# Editing an antibody Fv against a thioredoxin-like protein from Hyloidea

Target sequence: MAIEHIQDKASMERCIQEAGGKLVVISFISPTCRYCRMLMTYLENLNQEMRGVIFRKVDINASPDLMDEYNIHSVPYTYLVKNGQLQNQVKGADEESLINRIMELKD

Starting Fv, numbered sequentially along each chain: VH: EVKLEESGGGLVQPGGSMKLSCAASGFDFDFSPMDWVRQSPEKGLEWVAEILPKLRNYATNYAESVKGRFTISRDDSRSVVYLQMNNLKPEDTGIYYCTGWESTYWGQGTTLTVSS VL: DIVLTQSPASLAVSLGQRATISCRASESVRDGDIDVLNWFQQKAGQPPKFLIYAASKLKSGVPARFSGSGSGTDFSLIIHPVEEDDTAVYFCQQTLKVPLTFGGGTKLEIK

Computed backbone of the complex, before any changes:
């Protein structure tokens, strides 16, 4: 099952509210960016392995309002959210930092 | 607001050298690949070089036509990208653009003319 | 290197009509399910302006009369209806891999 797009604020809020205590990993990306595509390949593999973690993506070219709301100034950029609150963030395609922080937060 | 401002262009003789600068603001420069793209009437738009961020060890790639003659570099503390150009040829003449976020943002360009 | 070939080199279109610009890649620009092919508009004296990414997706703020189609190696930019403000040179670009490459450009004029 592929990582689902979030396209607007209502969908973002719904995803966070409906997470039921699970960690939500939200990656802001552009399809034109090589390192975004590399990161998404890595995250698709984690998504298949980690059914207790919710993975979502935002295309910043299609959703400038979300880009502005979350103060995104580079891609890829990943937010880690739990119980409606920002727990951590990872700038860039930093797979090692991202997995470490996911493992700290997922349970 | 994203802003890319190139400078350092001008007239230079074949075989000469020139250094271009690009001052960047309004985005996370430290986490963005930066590129130089040039434009001439004869060759159109031509990618010249890229430099990757610190996360990618500042790795660089060059178009074959400039490899060995041009060096791209960056100063993250000042948010500036440079292009050192040596052994310049008439075919290097053009408008040089600094680009960021994988060609999402473009500066206004600085003109290099290589002529006797 | 991925060579992008645009046609035609120039195009004159009556106001309100359809303009179609072709871009053909020497090899596939596809990465998974994404065609990494972009379109830019460049007006005289200005840098290129980003229009379309991933072959067919409009950047926010770009008018709906612009559209992109195609996959793999064959792509089109379509402008319908054409307006006076559309006088420009249009470029395709691939960002699948370095060296990043551009098409040769297509100059659009309004008759």
């Amino acid at each position: 099952m592929a990582i689902e797009h979030i396209q607007d604020k209502a969908s973002m809020e719904r995803c966070i509210q409906e997470a039921g205590g699970k960690l939500v990993v939200i990656s802001f990306i552009s399809p034109t960016c090589r390192y975004c595509r590399m990161l998404m390949t890595y995250l698709e593999n984690l998504n298949q392995e980690m059914r207790g973690v919710i993975f979502r993506k935002v295309d910043i070219n299609a959703s400038p309002d979300l880009m502005d709301e979350y103060n995104i100034h580079s891609v890829p950029y990943t937010y880690l959210v739990k119980n409606g609150q920002l727990q951590n963030q990872v700038k860039g395609a930093d797979e090692e930092s991202l997995i470490n922080r996911i493992m700290e937060l997922k349970d | 607001e994203v802003k890319l401002e190139e400078s350092g262009g001008g007239l230079v003789q074949p075989g000469g050298s020139m250094k271009l600068s690009c001052a960047a603001s309004g985005f996370d420069f430290d986490f963005s690949p930066m590129d130089w793209v040039r434009q001439s009437p004869e060759k159109g738009l031509e990618w010249v070089a890229e430099i990757l961020p610190k996360l990618r060890n500042y790795a660089t790639n060059y178009a074959e036509s400039v490899k060995g003659r041009f060096t791209i570099s960056r100063d993250d503390s000042r948010s500036v990208v440079y292009l050192q150009m040596n052994n310049l040829k008439p075919e290097d003449t053009g408008i040089y653009y600094c680009t960021g976020w994988e060609s999402t943002y473009w500066g206004q360009g600085t003109t290099l003319t290589v002529s006797s | 290197d991925i060579v992008l070939t645009q046609s035609p080199a120039s195009l004159a279109v009556s106001l309100g009509q359809r303009a179609t610009i072709s871009c053909r890649a020497s090899e596939s620009v596809r990465d998974g399910d994404i065609d990494v092919l972009n379109w830019f508009q460049q007006k005289a004296g200005q840098p290129p302006k980003f229009l379309i990414y991933a072959a067919s997706k409009l950047k926010s703020g770009v008018p709906a009369r612009f559209s992109g189609s195609g996959s793999g190696t064959d792509f089109s930019l379509i402008i319908h209806p054409v307006e006076e403000d559309d006088t420009a040179v249009y470029f395709c670009q691939q960002t699948l891999k370095v060296p990043l490459t551009f098409g040769g450009g297509t100059k659009l004029e309004i008759k």

Every structure and binding outcome here comes from computation rather than experiment.

## VH F to W at position 27 and E to R at 102; VL Y to W at 53 and L to M at 96

Is this set of edits predicted to gain affinity?

Result: No, predicted affinity falls far below that of the starting design, our template.

The complex cannot be modelled reliably, so the new contacts are unknown. VH E102 forms a salt bridge with target R34 in the template, and an arginine there may be repelled, but no edit can be singled out.

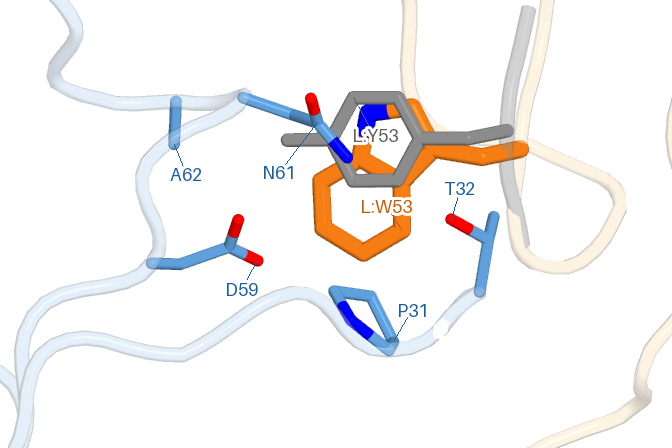
VL Y to W at position 53 near target P31, D59 and N61, with the old side chain gray, the new orange and target residues blue. Each close-up shows one of several predicted models, with close polar atoms joined by dashes; the text counts only contacts that most of the models share.

## VH D to S at position 28, F to D at 31, L to V at 52 and R to P at 56

Would these edits be a gain or a loss for modelled binding?

Result: A large loss.

VH S28 keeps a backbone hydrogen bond with target H73 but gives up the aspartate's bonds to S74 and K91. VH D31 takes over the K91 salt bridge, apparently without compensating. VH P56 leaves target Y35 and A93, and VH L55 comes away from target G92 through D94.

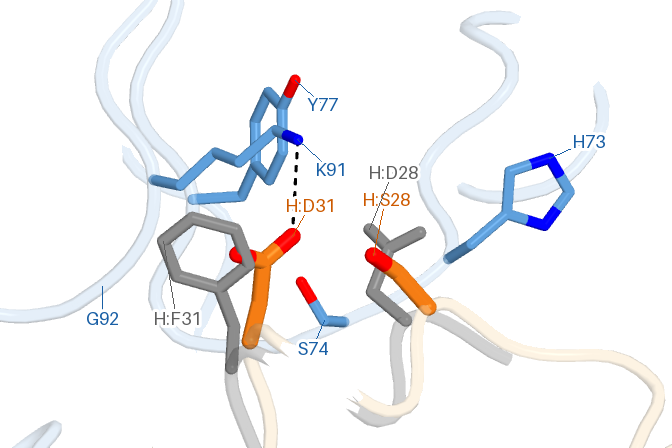
VH D to S at position 28 and F to D at 31, near target H73, S74 and K91.

## VH L to V at position 52

Any predicted binding penalty from this edit alone?

Result: None, and no bonus either, so the template stays.

Valine lies against target Y35 as leucine does, and VH P33 joins it there. Either hydrophobic side chain seems adequate for this aromatic residue.

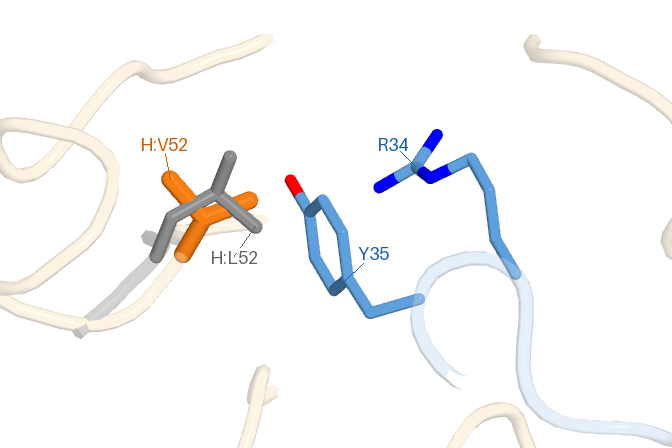
VH L to V at position 52, beside target R34 and Y35.

## VH R to T at position 56; VL A to L at 54 and L to S at 58

Is this variant predicted to improve on the template?

Result: No, it is a step backward.

VH T56 retains target Y35 but loses the hydrogen bond to A93's backbone. The bulkier VL L54 presses against target P31 while VL I34 withdraws from it, suggesting competition for space. VL position 58 has no lasting contact either way.

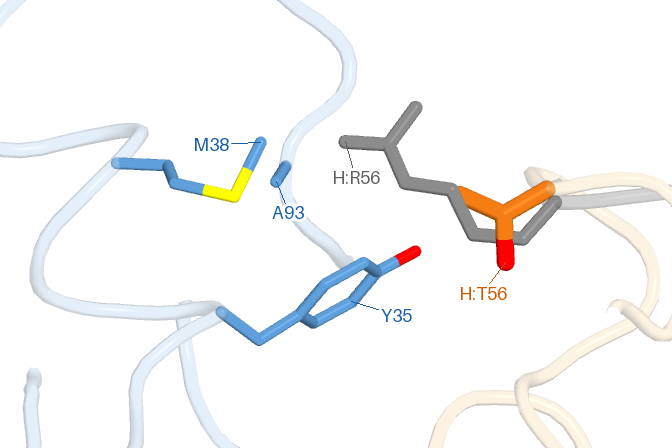
VH R to T at position 56, near target Y35, M38 and A93.

## VH E to L at position 102

Is it correct to expect this variant to outperform the template?

Result: Incorrect; it underperforms in the prediction.

Leucine preserves the contact with target C33 but cannot form glutamate's salt bridge with R34. An acidic residue probably suits this positively charged neighborhood better than a hydrophobic one.

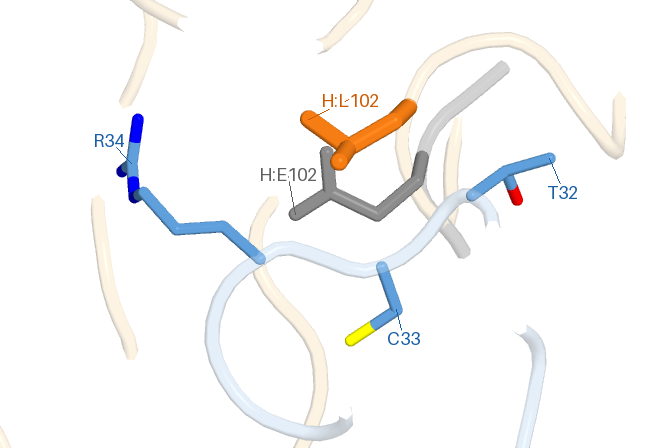
VH E to L at position 102, beside target T32, C33 and R34.

## VH F to S at position 27, D to V at 28 and Y to F at 105; VL V to I at 98

Does this combination raise predicted affinity?

Result: No, it reduces it.

VH S27 settles against target H73, but VH V28 loses the hydrogen bonds to H73 and S74 and the salt bridge with K91. That polar network is the likeliest cost, since VH position 105 and VL position 98 are at most marginal contacts.

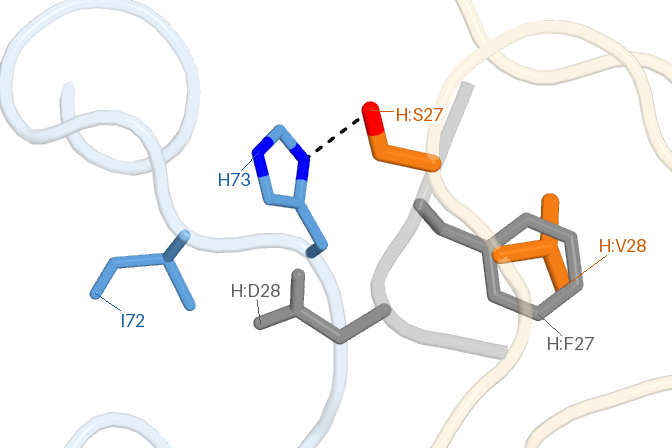
VH D to V at position 28 and F to S at 27, near target I72 and H73, with the old binder overlaid on the new pose.

## VH F to V at position 31 and L to I at 55; VL D to E at 31 and Y to F at 53

Would computed binding gain or lose here?

Result: It loses heavily.

VH V31 still meets target K91, and VL E31 keeps the R37 salt bridge. However, VL F53 lacks the hydroxyl that bonds to target D59, and VH I55 holds only D94, releasing G92 and A93. Both losses may contribute.

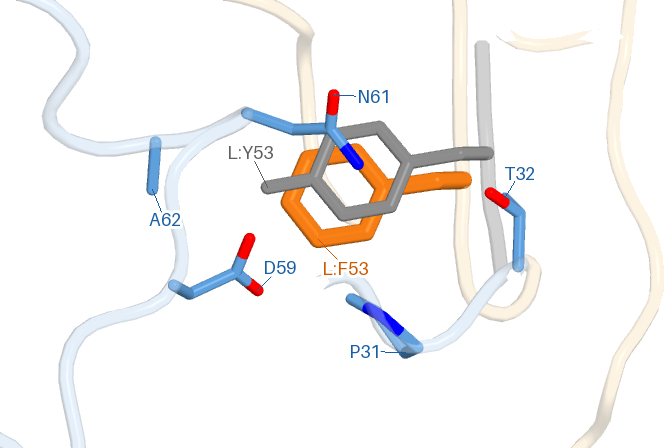
VL Y to F at position 53, near target P31, D59 and N61.

## VH S to T at position 32

Does this edit carry a predicted binding penalty?

Result: None; it's a bonus, and this design becomes the template.

Both side chains only graze target S74, so the contacts do not explain the gain.

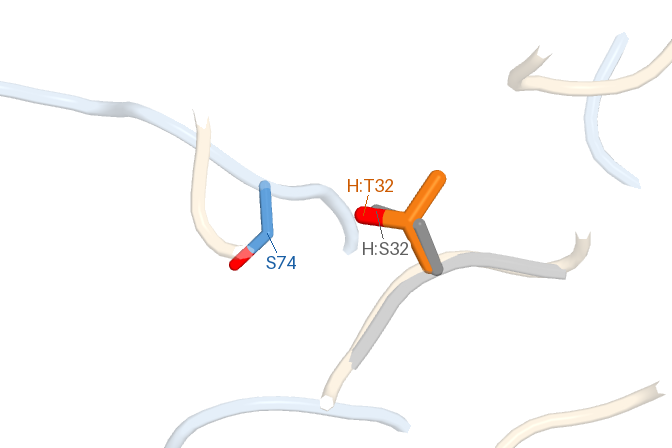
VH S to T at position 32, beside target S74.

## VH F to W at position 31 and L to G at 52; VL I to V at 34 and V to L at 36

Is this design modelled as an improvement on the template?

Result: No, it is a long step backward.

The larger VH W31 and VL L36 add contacts with target G92 and T32, respectively. But VH G52, with no side chain, nearly abandons target Y35, and VL V34 loosens from P31. VL T95 and L96 also lose hydrogen bonds to target T32 and R37, respectively.

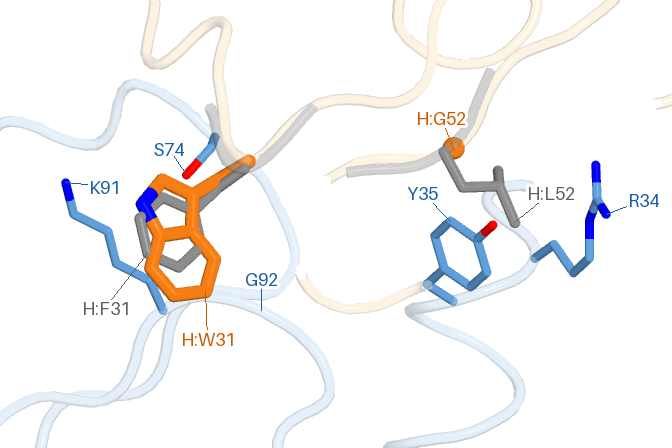
VH F to W at position 31 and L to G at 52, near target Y35, K91 and G92.

## VL Y to S at position 53

Is it correct that this variant beats the template in predicted binding?

Result: Incorrect; it falls behind.

This framework tyrosine covers target P31, T32, D59 and N61 and hydrogen-bonds to D59. Serine loses the bond and only skims the patch. A hydroxyl seems insufficient without the ring that provides reach and surface.

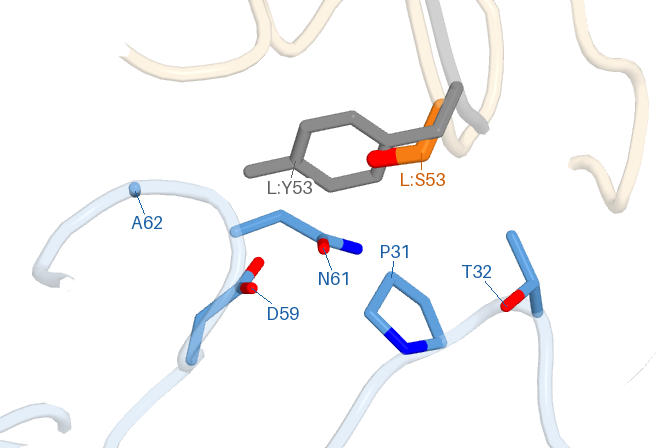
VL Y to S at position 53, near target P31, T32, D59 and N61.

## VL A to L at position 54, L to N at 96 and V to A at 98

Are these edits expected to gain affinity?

Result: No, predicted affinity drops sharply.

VL L54 leans on target P31, N96 keeps the backbone bond to target R37, and A98 remains peripheral. Farther away, VH W101 loses target I60 and H73, and VH R56 loses Y35. The edits may shift how the whole Fv sits.

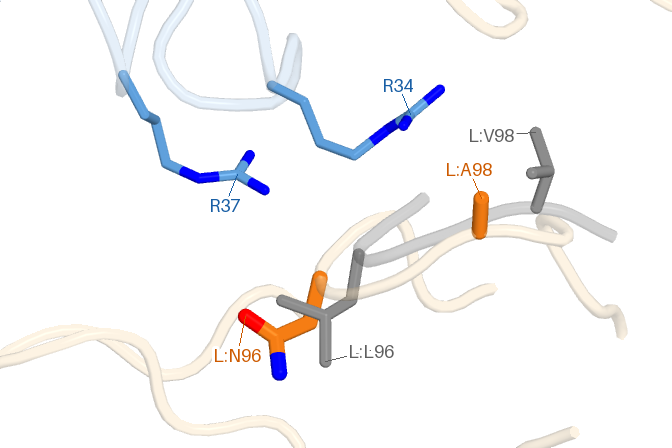
VL L to N at position 96 and V to A at 98, near target R34 and R37.

## VH E to D at position 102 and T to I at 104; VL T to S at 95

Would this trio be a gain or a loss for predicted binding?

Result: A gain, and all three edits enter the template.

VH D102 keeps its charge and target C33 but loses the R34 salt bridge. VL S95 gives up hydrogen bonds to target T32 and R37, while VH I104 trades a faint contact with T32 for faint ones with S30 and N61. These contacts do not account for the gain.

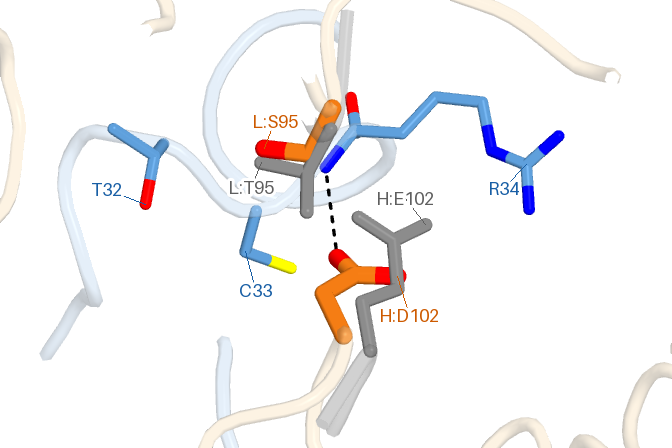
VH E to D at position 102 and VL T to S at 95, near target T32, C33 and R34.

## VH P to S at position 33 and D to E at 102; VL S to T at 95

Any modelled binding penalty from these edits?

Result: None, and no bonus either; the template stands.

The two reversions restore the bonds to target R34, T32 and R37, while VH S33 loses a light touch on Y35. The tie hints that VH I104, present in both designs, supplies the earlier gain, though it is never tested alone.

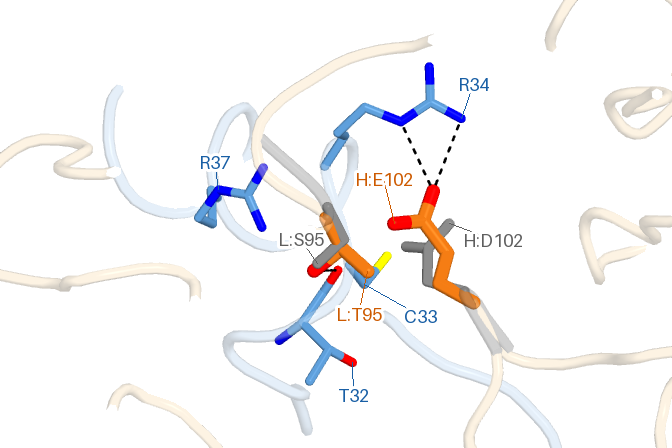
VH D to E at position 102 and VL S to T at 95, near target T32, R34 and R37.

## VH L to V at position 52 and R to Q at 56; VL L to V at 58 and L to Y at 100

Is this variant predicted to improve on the template?

Result: Yes, an improvement, and all four edits carry forward.

VH V52 and Q56 both rest against target Y35, and the bond to A93 proves dispensable here. VL V58 drops a slight contact with target N61, while Y100 brushes R34. No contact clearly explains the gain.

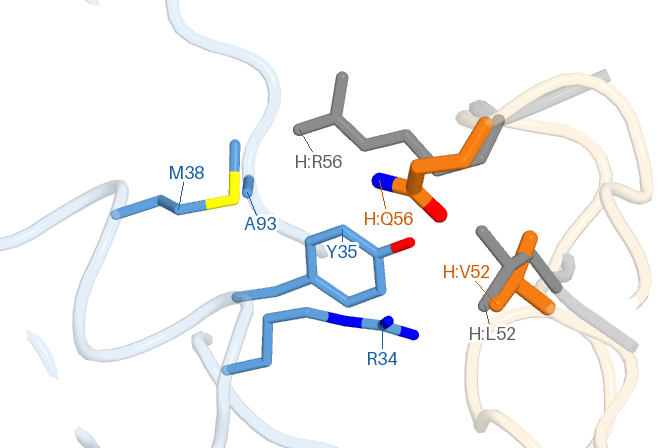
VH R to Q at position 56 and L to V at 52, near target R34, Y35 and A93.

## VH T to I at position 32 and Q to I at 56; VL D to E at 35 and Y to I at 53

Is it correct to predict that this design outperforms the template?

Result: Incorrect; it underperforms by a wide margin.

VH I32 and I56 contact target S74 and Y35, respectively, while VL E35 leaves T32. VL I53 cannot hydrogen-bond to target D59, and VL S60 loses its backbone bond with N61. Removing the tyrosine is again a plausible cause.

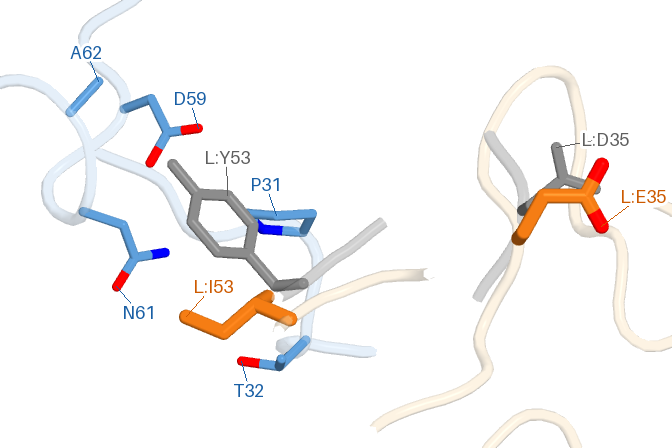
VL Y to I at position 53 and D to E at 35, near target T32, D59 and N61.

## What the predictions favor

The best design is the last template, predicted to bind far better than the start: VH: EVKLEESGGGLVQPGGSMKLSCAASGFDFDFTPMDWVRQSPEKGLEWVAEIVPKLQNYATNYAESVKGRFTISRDDSRSVVYLQMNNLKPEDTGIYYCTGWDSIYWGQGTTLTVSS VL: DIVLTQSPASLAVSLGQRATISCRASESVRDGDIDVLNWFQQKAGQPPKFLIYAASKVKSGVPARFSGSGSGTDFSLIIHPVEEDDTAVYFCQQSLKVPYTFGGGTKLEIK

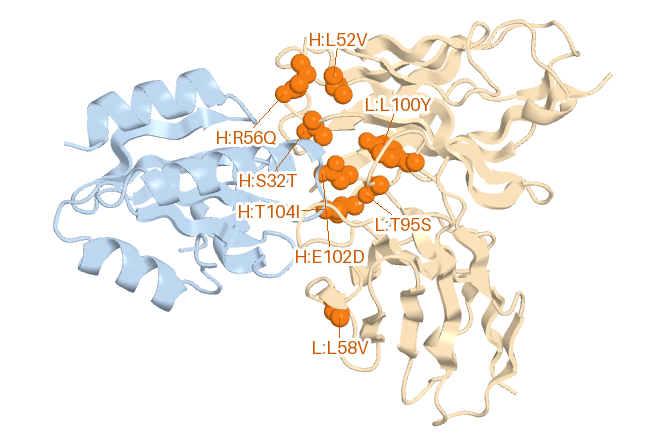
The final complex, with the target pale blue, the binder pale orange and changed side chains as orange spheres.

The predictions favor acidic residues facing the target's basic ones: VH D28 at K91, VH E50 at R34 and VL D31 at R37. VH position 102, against target C33, takes D or E, and its salt bridge appears optional.

Aromatic side chains carry the broad contacts. VL Y53 covers target P31 and N61 and bonds to D59, while VH W101, never edited, spans target I60, M67 and H73 through V75. Target Y35 accepts L or V at VH position 52, and VH L55 covers target G92 through D94. VH T32 is favored on its own; VH I104 and Q56 and VL V58 and Y100 are supported only in combination.

Avoid replacing VL Y53 or removing the acid at VH position 102. On the weaker evidence of combined edits, also avoid replacing VH D28 or L55, placing glycine at VH position 52, or placing leucine at VL position 54.